# Side-chain recognition between a minibinder and a LysR family regulator

The target is a bacterial LysR family transcriptional regulator, or possibly one domain of it.

Target sequence: MNKTKNLNRDVFVRVDTLMNELKISKALAYRLMKEMNDELRSQGYLTISGRVPKAYYHARFFGMGVEKS

Starting binder sequence: SPAEQERATPEVIRVAFLVMERVQEAKSGDPLAIRRLRRAARRVRRLIRRNRRRGNDDLVRLLQFALGQAEAVLAQ

Predicted complex (target, then binder):
Amino acid sequence: MNKTKNLNRDVFVRVDTLMNELKISKALAYRLMKEMNDELRSQGYLTISGRVPKAYYHARFFGMGVEKS
Amino acid sequence: SPAEQERATPEVIRVAFLVMERVQEAKSGDPLAIRRLRRAARRVRRLIRRNRRRGNDDLVRLLQFALGQAEAVLAQ
């Protein structure tokens, strides 16, 4: 059920998520994803075209300040 | 216009990322970090005005997101 392989696939976001949450076009969303993945590669991470780690995206655009619990 | 938006896109993306970095730093409450965030927010407001005048609505929406995050921290 909650195997590590499936969890790894669930930790990425795709272009539609950026479009919907930031209210921007597909073209701009892809530009942002490329910029984030370029930064991750500069830090030594492997990246997948068209996908960005969800934790990284969330930290960059939603911060750590949302603690409703 | 599409051509104007393309020319402005690199600066807007850099500024949006800078602001989000300043937001994270300012959450510590450090007075210097808060001062830097306030300065970055002023820069974002200027960019919003410029891009709105030029019809770059896509870039304005990205900048408005970043400004909203900055304002939320500065109101604390």

All structures and binding outcomes here come from a computational model, and none is measured in an experiment.

## Helix 3 beside the target's L22 and S25

The first variant makes the change F65L in binder helix 3, where the phenylalanine rests against the target's L22, F61 and F62. Per the model, F65L probably lowers affinity relative to the parent, the best design so far, which therefore stays. Leucine keeps the contact with L22 but loses both target rings, suggesting that a smaller aliphatic group cannot span this patch.

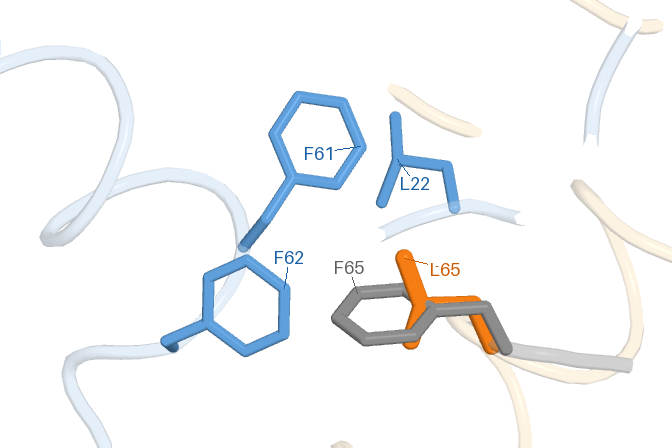
F65L beside the target's L22, F61 and F62, with the old side chain gray, the new one orange and target residues blue. The close-ups each come from a single predicted structure, whose polar contacts are dashed; the text counts only contacts that most of the models share.

D58N alters a binder aspartate that hydrogen-bonds to the side chain and backbone of target S25 and lies against I24 and L28. This variant is predicted to bind less strongly than the parent. Asparagine keeps the backbone bond but loses the other, along with the I24 and L28 contacts. A carboxylate, accepting hydrogen bonds at both oxygens, probably suits this serine better.

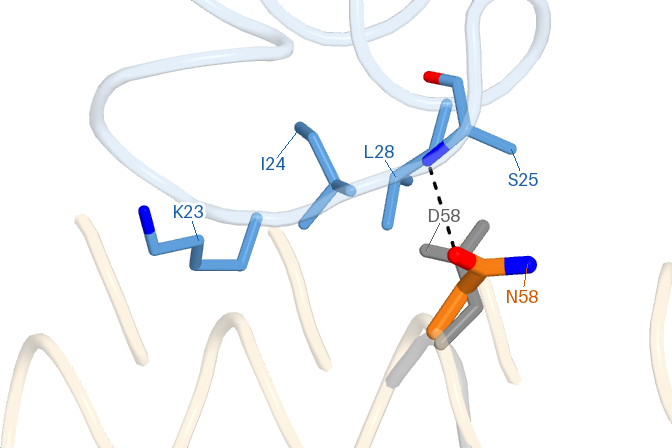
D58N with the target's K23, I24, S25 and L28.

## Helix 1 opposite the target's R60

F17A removes a binder ring that sits among the target's L32, M36, R60 and F61. The change leaves the predicted hold on the target far looser, and the model finds no reliable placement for the binder. A methyl group is presumably too small to cover this largely nonpolar surface.

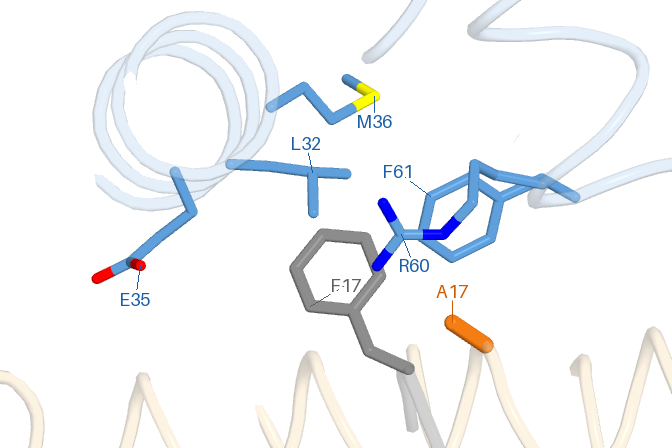
F17A with the target's L32, E35, M36, R60 and F61.

E21D shortens a binder glutamate that has no consistent partner on the target. Relative to the parent, it strengthens the predicted association, and the variant becomes the new parent. The aspartate forms a salt bridge with target R60. Since the charge is unchanged, the gain probably comes from a shorter, less flexible side chain positioning it better.

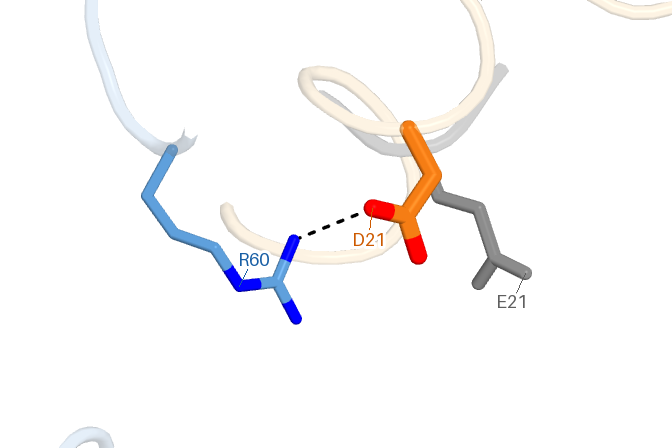
E21D with the target's R60.

## The surface around the target's L28 and R31

The next variant combines E6Y, D58Y and L59F. In the parent, binder E6 pairs with target R31, D58 bonds to target S25, and both D58 and L59 touch target L28. Per the model, the combination probably lowers affinity greatly, and no dependable complex emerges. Lost polar bonds or crowding by the new rings could be responsible, but the changes cannot be judged separately.

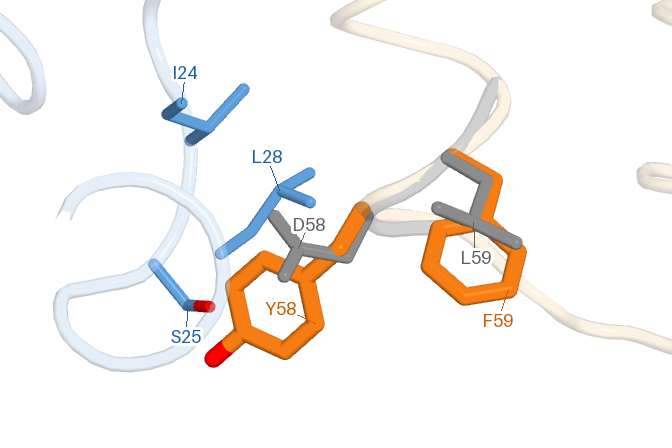
D58Y and L59F, laid onto the parent's pose, with the target's I24, S25 and L28.

E6Y appears again, now with I13H and M20D. Besides the E6 salt bridge, this affects binder I13, nestled among target L28, R31, L32 and E35, and binder M20, which lies against target R60 and F61. The variant is predicted to bind far less strongly than the parent, and its position on the target is uncertain. Polar groups in place of nonpolar packing are a plausible cause, though no single change can be blamed.

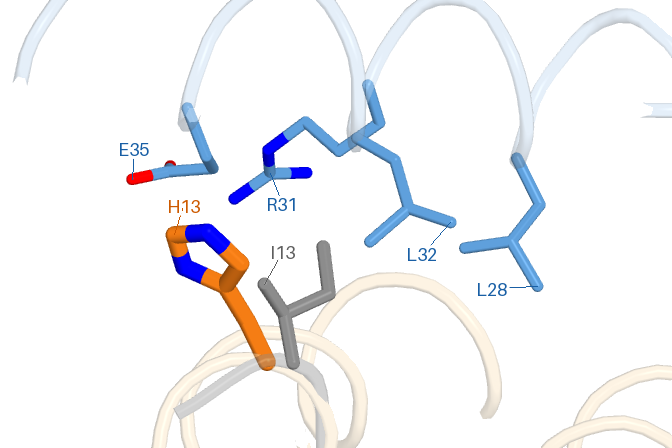
I13H, laid onto the parent's pose, with the target's L28, R31, L32 and E35.

## The backbone at the target's K23

R61N replaces a binder arginine that touches target K23 and hydrogen-bonds to its backbone. The change leaves the predicted hold about as it was, and the parent is retained. Asparagine makes the same contacts, so the arginine's charge and length appear dispensable.

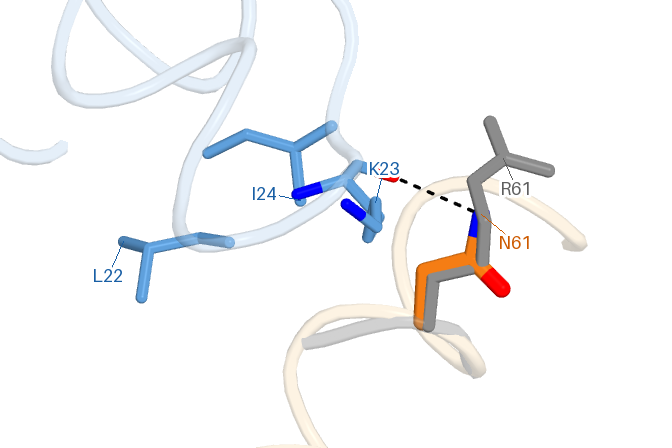
R61N with the target's L22, K23 and I24.

R61Q puts glutamine in place of that same arginine facing target K23. Relative to the parent, it weakens the predicted association. Glutamine only grazes the target's L22, K23 and I24, and the backbone bond disappears. Keeping that bond seems to be what matters, and an amide one carbon longer than asparagine's apparently sits poorly for it.

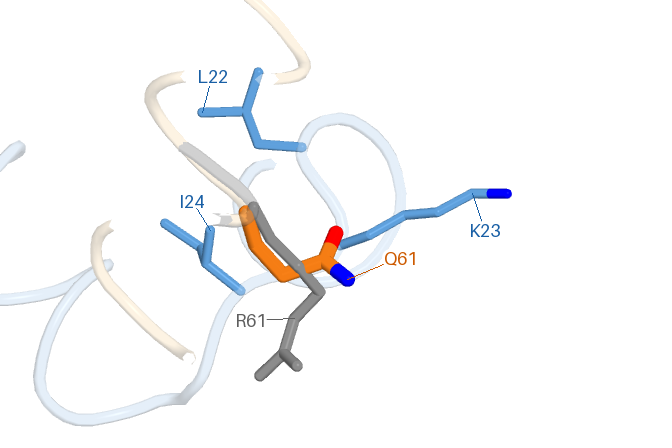
R61Q with the target's L22, K23 and I24.

## The nonpolar face around the target's F61

F65I returns to the binder ring spanning target L22, F61 and F62. Per the model, it probably lowers affinity sharply. Isoleucine reaches only L22, and a new contact between binder L62 and target F61 does not compensate. Losing the aromatic contacts is again the likely cost, perhaps compounded by a β-branched residue's poorer fit in a helix.

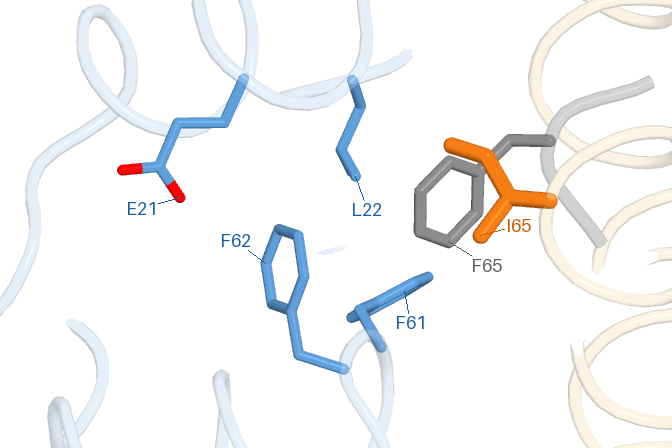
F65I with the target's E21, L22, F61 and F62.

M20N exchanges the binder methionine lying against target R60 and F61 for a small amide. The variant is predicted to bind less strongly than the parent. Asparagine still touches R60 and bonds to the target backbone at A59 and R60, while binder Q24 picks up target M64, but the F61 contact is gone. Hydrogen bonds, which must compete with water, seem a poor trade for that packing.

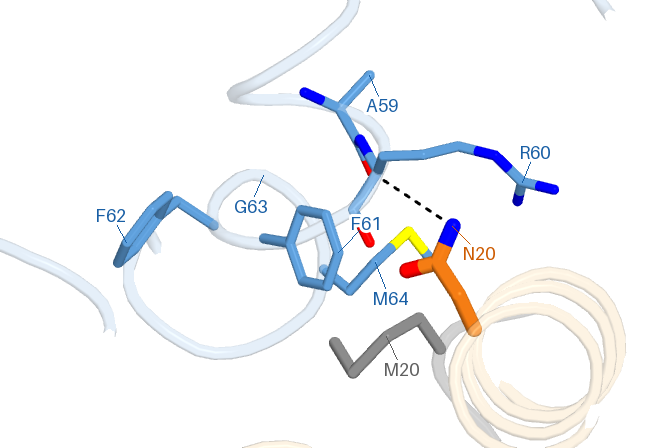
M20N with the target's A59, R60, F61, F62, G63 and M64.

F65M offers a flexible nonpolar chain in place of the binder ring on target L22, F61 and F62. It leaves the predicted hold much looser. Methionine also retains only L22, so greasiness alone appears insufficient. The contacts do not explain why it fares worse than leucine.

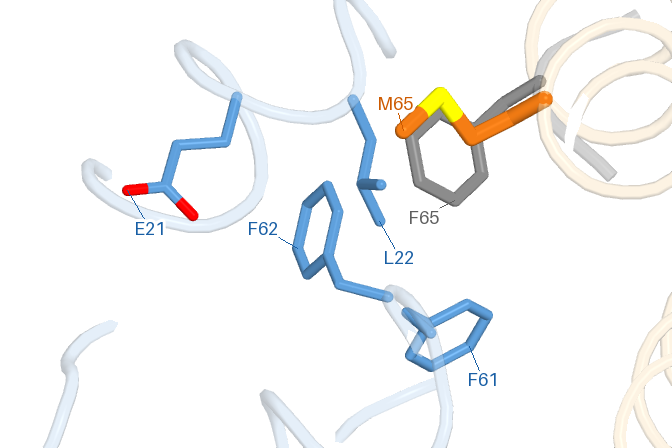
F65M with the target's E21, L22, F61 and F62.

F17W enlarges the binder ring that, in this parent, touches target L32, E35, M36, R60 and F61. Relative to the parent, it weakens the predicted association. Tryptophan keeps M36, R60 and F61 but loses L32 and E35, and binder I13 parts from target L28. The indole may be too bulky to let helix 1 settle closely.

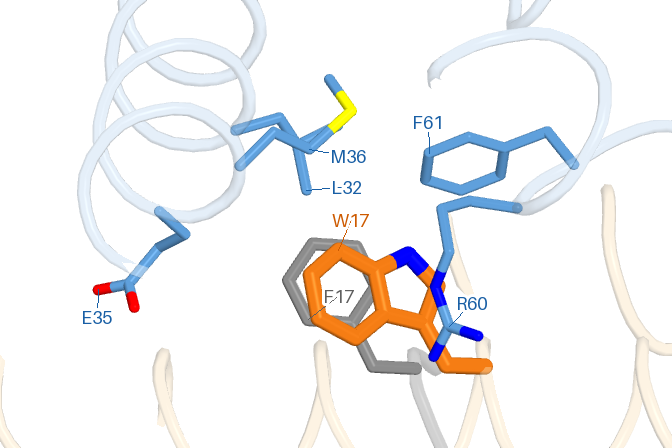
F17W with the target's L32, E35, M36, R60 and F61.

E6G, D21S and F65G together trim the binder's salt-bridge partners for target R31 and R60 and its ring on target L22, F61 and F62. Per the model, the set probably lowers affinity greatly. Both bridges vanish, and binder G65 merely brushes target F62. Binder I13 also loses target L28, although binder A16 gains target F61. The result fits the other substitutions at position 65, but the lost bridges and glycine's tendency to destabilize helices may contribute.

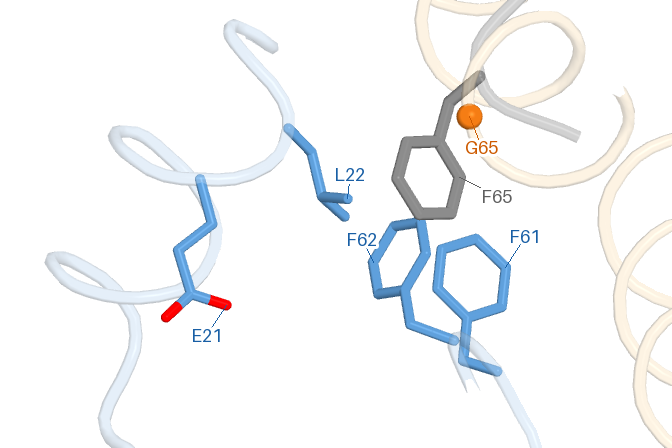
F65G with the target's E21, L22, F61 and F62.

## The target's stretch from A59 to G63

P10Q, Q24N and Q69R come as a group. In the parent, binder P10 skims target R31, Q24 rests on target G63, and Q69 lightly touches target F61. The variant is predicted to bind more strongly and becomes the parent, carrying all three changes forward. Binder Q10 remains marginal and N24 has no consistent contact in this structure, whereas R69 lies against target F62 and bonds to its backbone. The arginine's reach is an attractive explanation, but no variant isolates it.

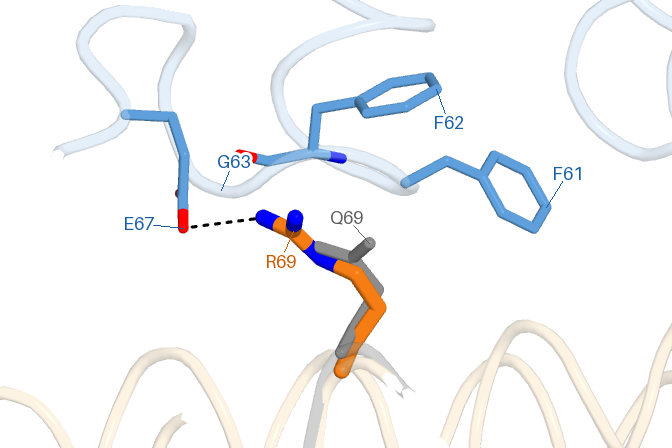
Q69R with the target's F61, F62, G63 and E67.

M20H places an imidazole where the binder methionine meets target R60 and F61. It leaves the predicted hold far looser. Histidine touches A59 and R60 and bonds to their backbone, yet gives up F61. This echoes asparagine and supports the inference that position 20 is valued for nonpolar contact with that ring.

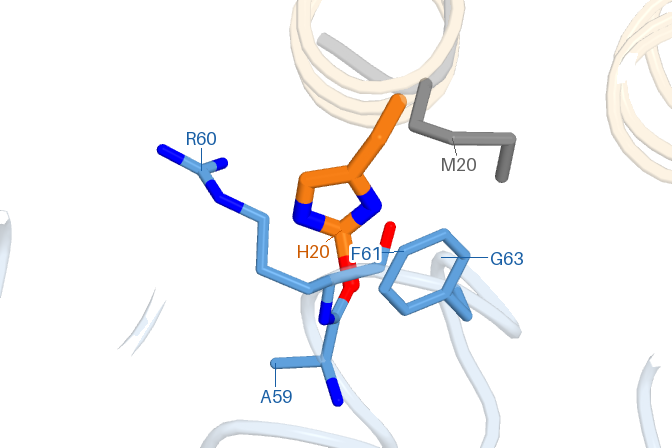
M20H with the target's A59, R60, F61 and G63.

## Helices 1 and 3 along the target's nonpolar face

F17L substitutes a branched aliphatic group for the binder ring among target L32, M36, R60 and F61. Relative to the parent, it strengthens the predicted association, and this variant takes over as parent. Leucine keeps those neighbors and adds E35, while binder R14 forms a salt bridge with E35. Binder T9 and L62 lose touch with target R31 and L32, respectively. Taken with alanine and tryptophan, this suggests a site that needs moderate nonpolar bulk without requiring a ring.

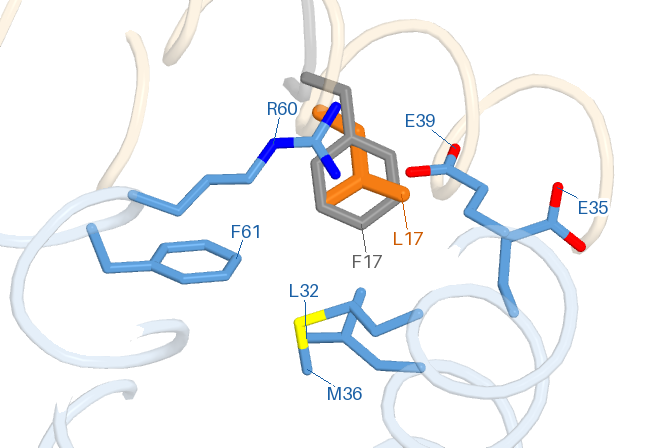
F17L with the target's L32, E35, M36, E39, R60 and F61.

F65R introduces a charge where the binder ring covers target L22, F61 and F62. Per the model, it probably lowers affinity steeply. Arginine touches L22 and bonds to the backbone of target E21, but abandons both rings. Elsewhere, binder R69 bonds to the backbone of target F61, and binder D21 comes close to the like-charged target E39. The missing aromatic contacts are again the likeliest cause, possibly aggravated by that repulsion.

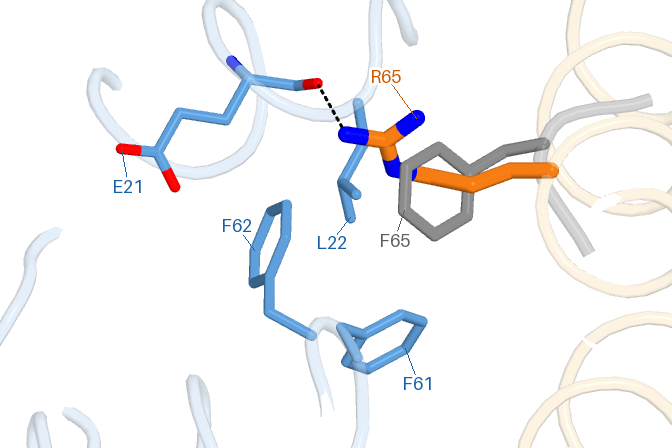
F65R with the target's E21, L22, F61 and F62.

Another variant combines N24E, K27R and R43K. In the current parent, binder N24 bonds to the target backbone at A59 and R60, K27 grazes target F62 and G63, and R43 in helix 2 has no lasting target contact. The variant is predicted to bind less strongly, so the parent stands. Binder E24 trades the backbone bonds for contact with target M64, while the other two positions stay peripheral. Binder L17 gains a backbone hydrogen bond with target R60 but loses M36, and binder R14 loses its salt bridge. Glutamate's inability to donate hydrogen bonds may matter, though its effect is not isolated.

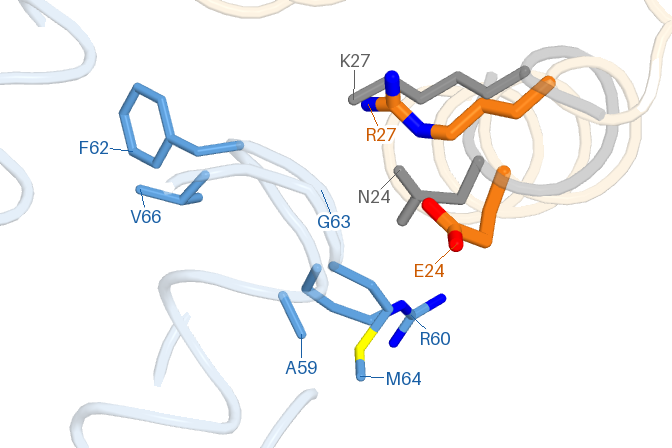
N24E and K27R with the target's A59, R60, F62, G63, M64 and V66.

## What this target wants from a binder

The best design overall carries P10Q, F17L, E21D, Q24N and Q69R. Its interface is modelled with confidence, and it is predicted to bind far better than the starting design.

Final binder sequence: SPAEQERATQEVIRVALLVMDRVNEAKSGDPLAIRRLRRAARRVRRLIRRNRRRGNDDLVRLLQFALGRAEAVLAQ

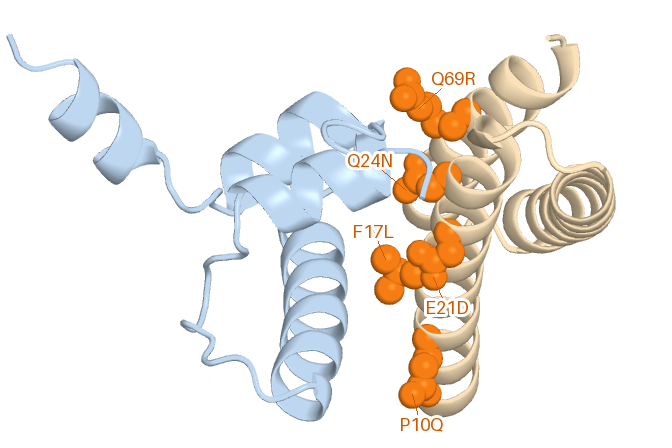
The final complex, with the target pale blue, the binder pale orange and side chains that differ from the start as orange spheres.

The predictions favor a nonpolar core with closely matched shapes. Binder position 65 does best with phenylalanine spanning target L22, F61 and F62. Position 17 prefers leucine, and position 20 prefers methionine against target F61. Binder I13, L59 and L62 complete the packing around target L28, though none is tested alone.

Around that core, the predictions favor aspartate at binder position 21 for target R60, aspartate at 58 for target S25, and arginine or asparagine at 61 for the backbone of target K23. The best design also pairs binder E6 with target R31 and binder R14 with target E35, and anchors binder N24 and R69 to the target backbone, although their individual contributions are unknown.

The predictions argue against non-aromatic residues at binder position 65, very small or very large ones at 17, and polar ones at 20. Above all, they discourage giving up contact with the target's aromatic rings in exchange for new hydrogen bonds.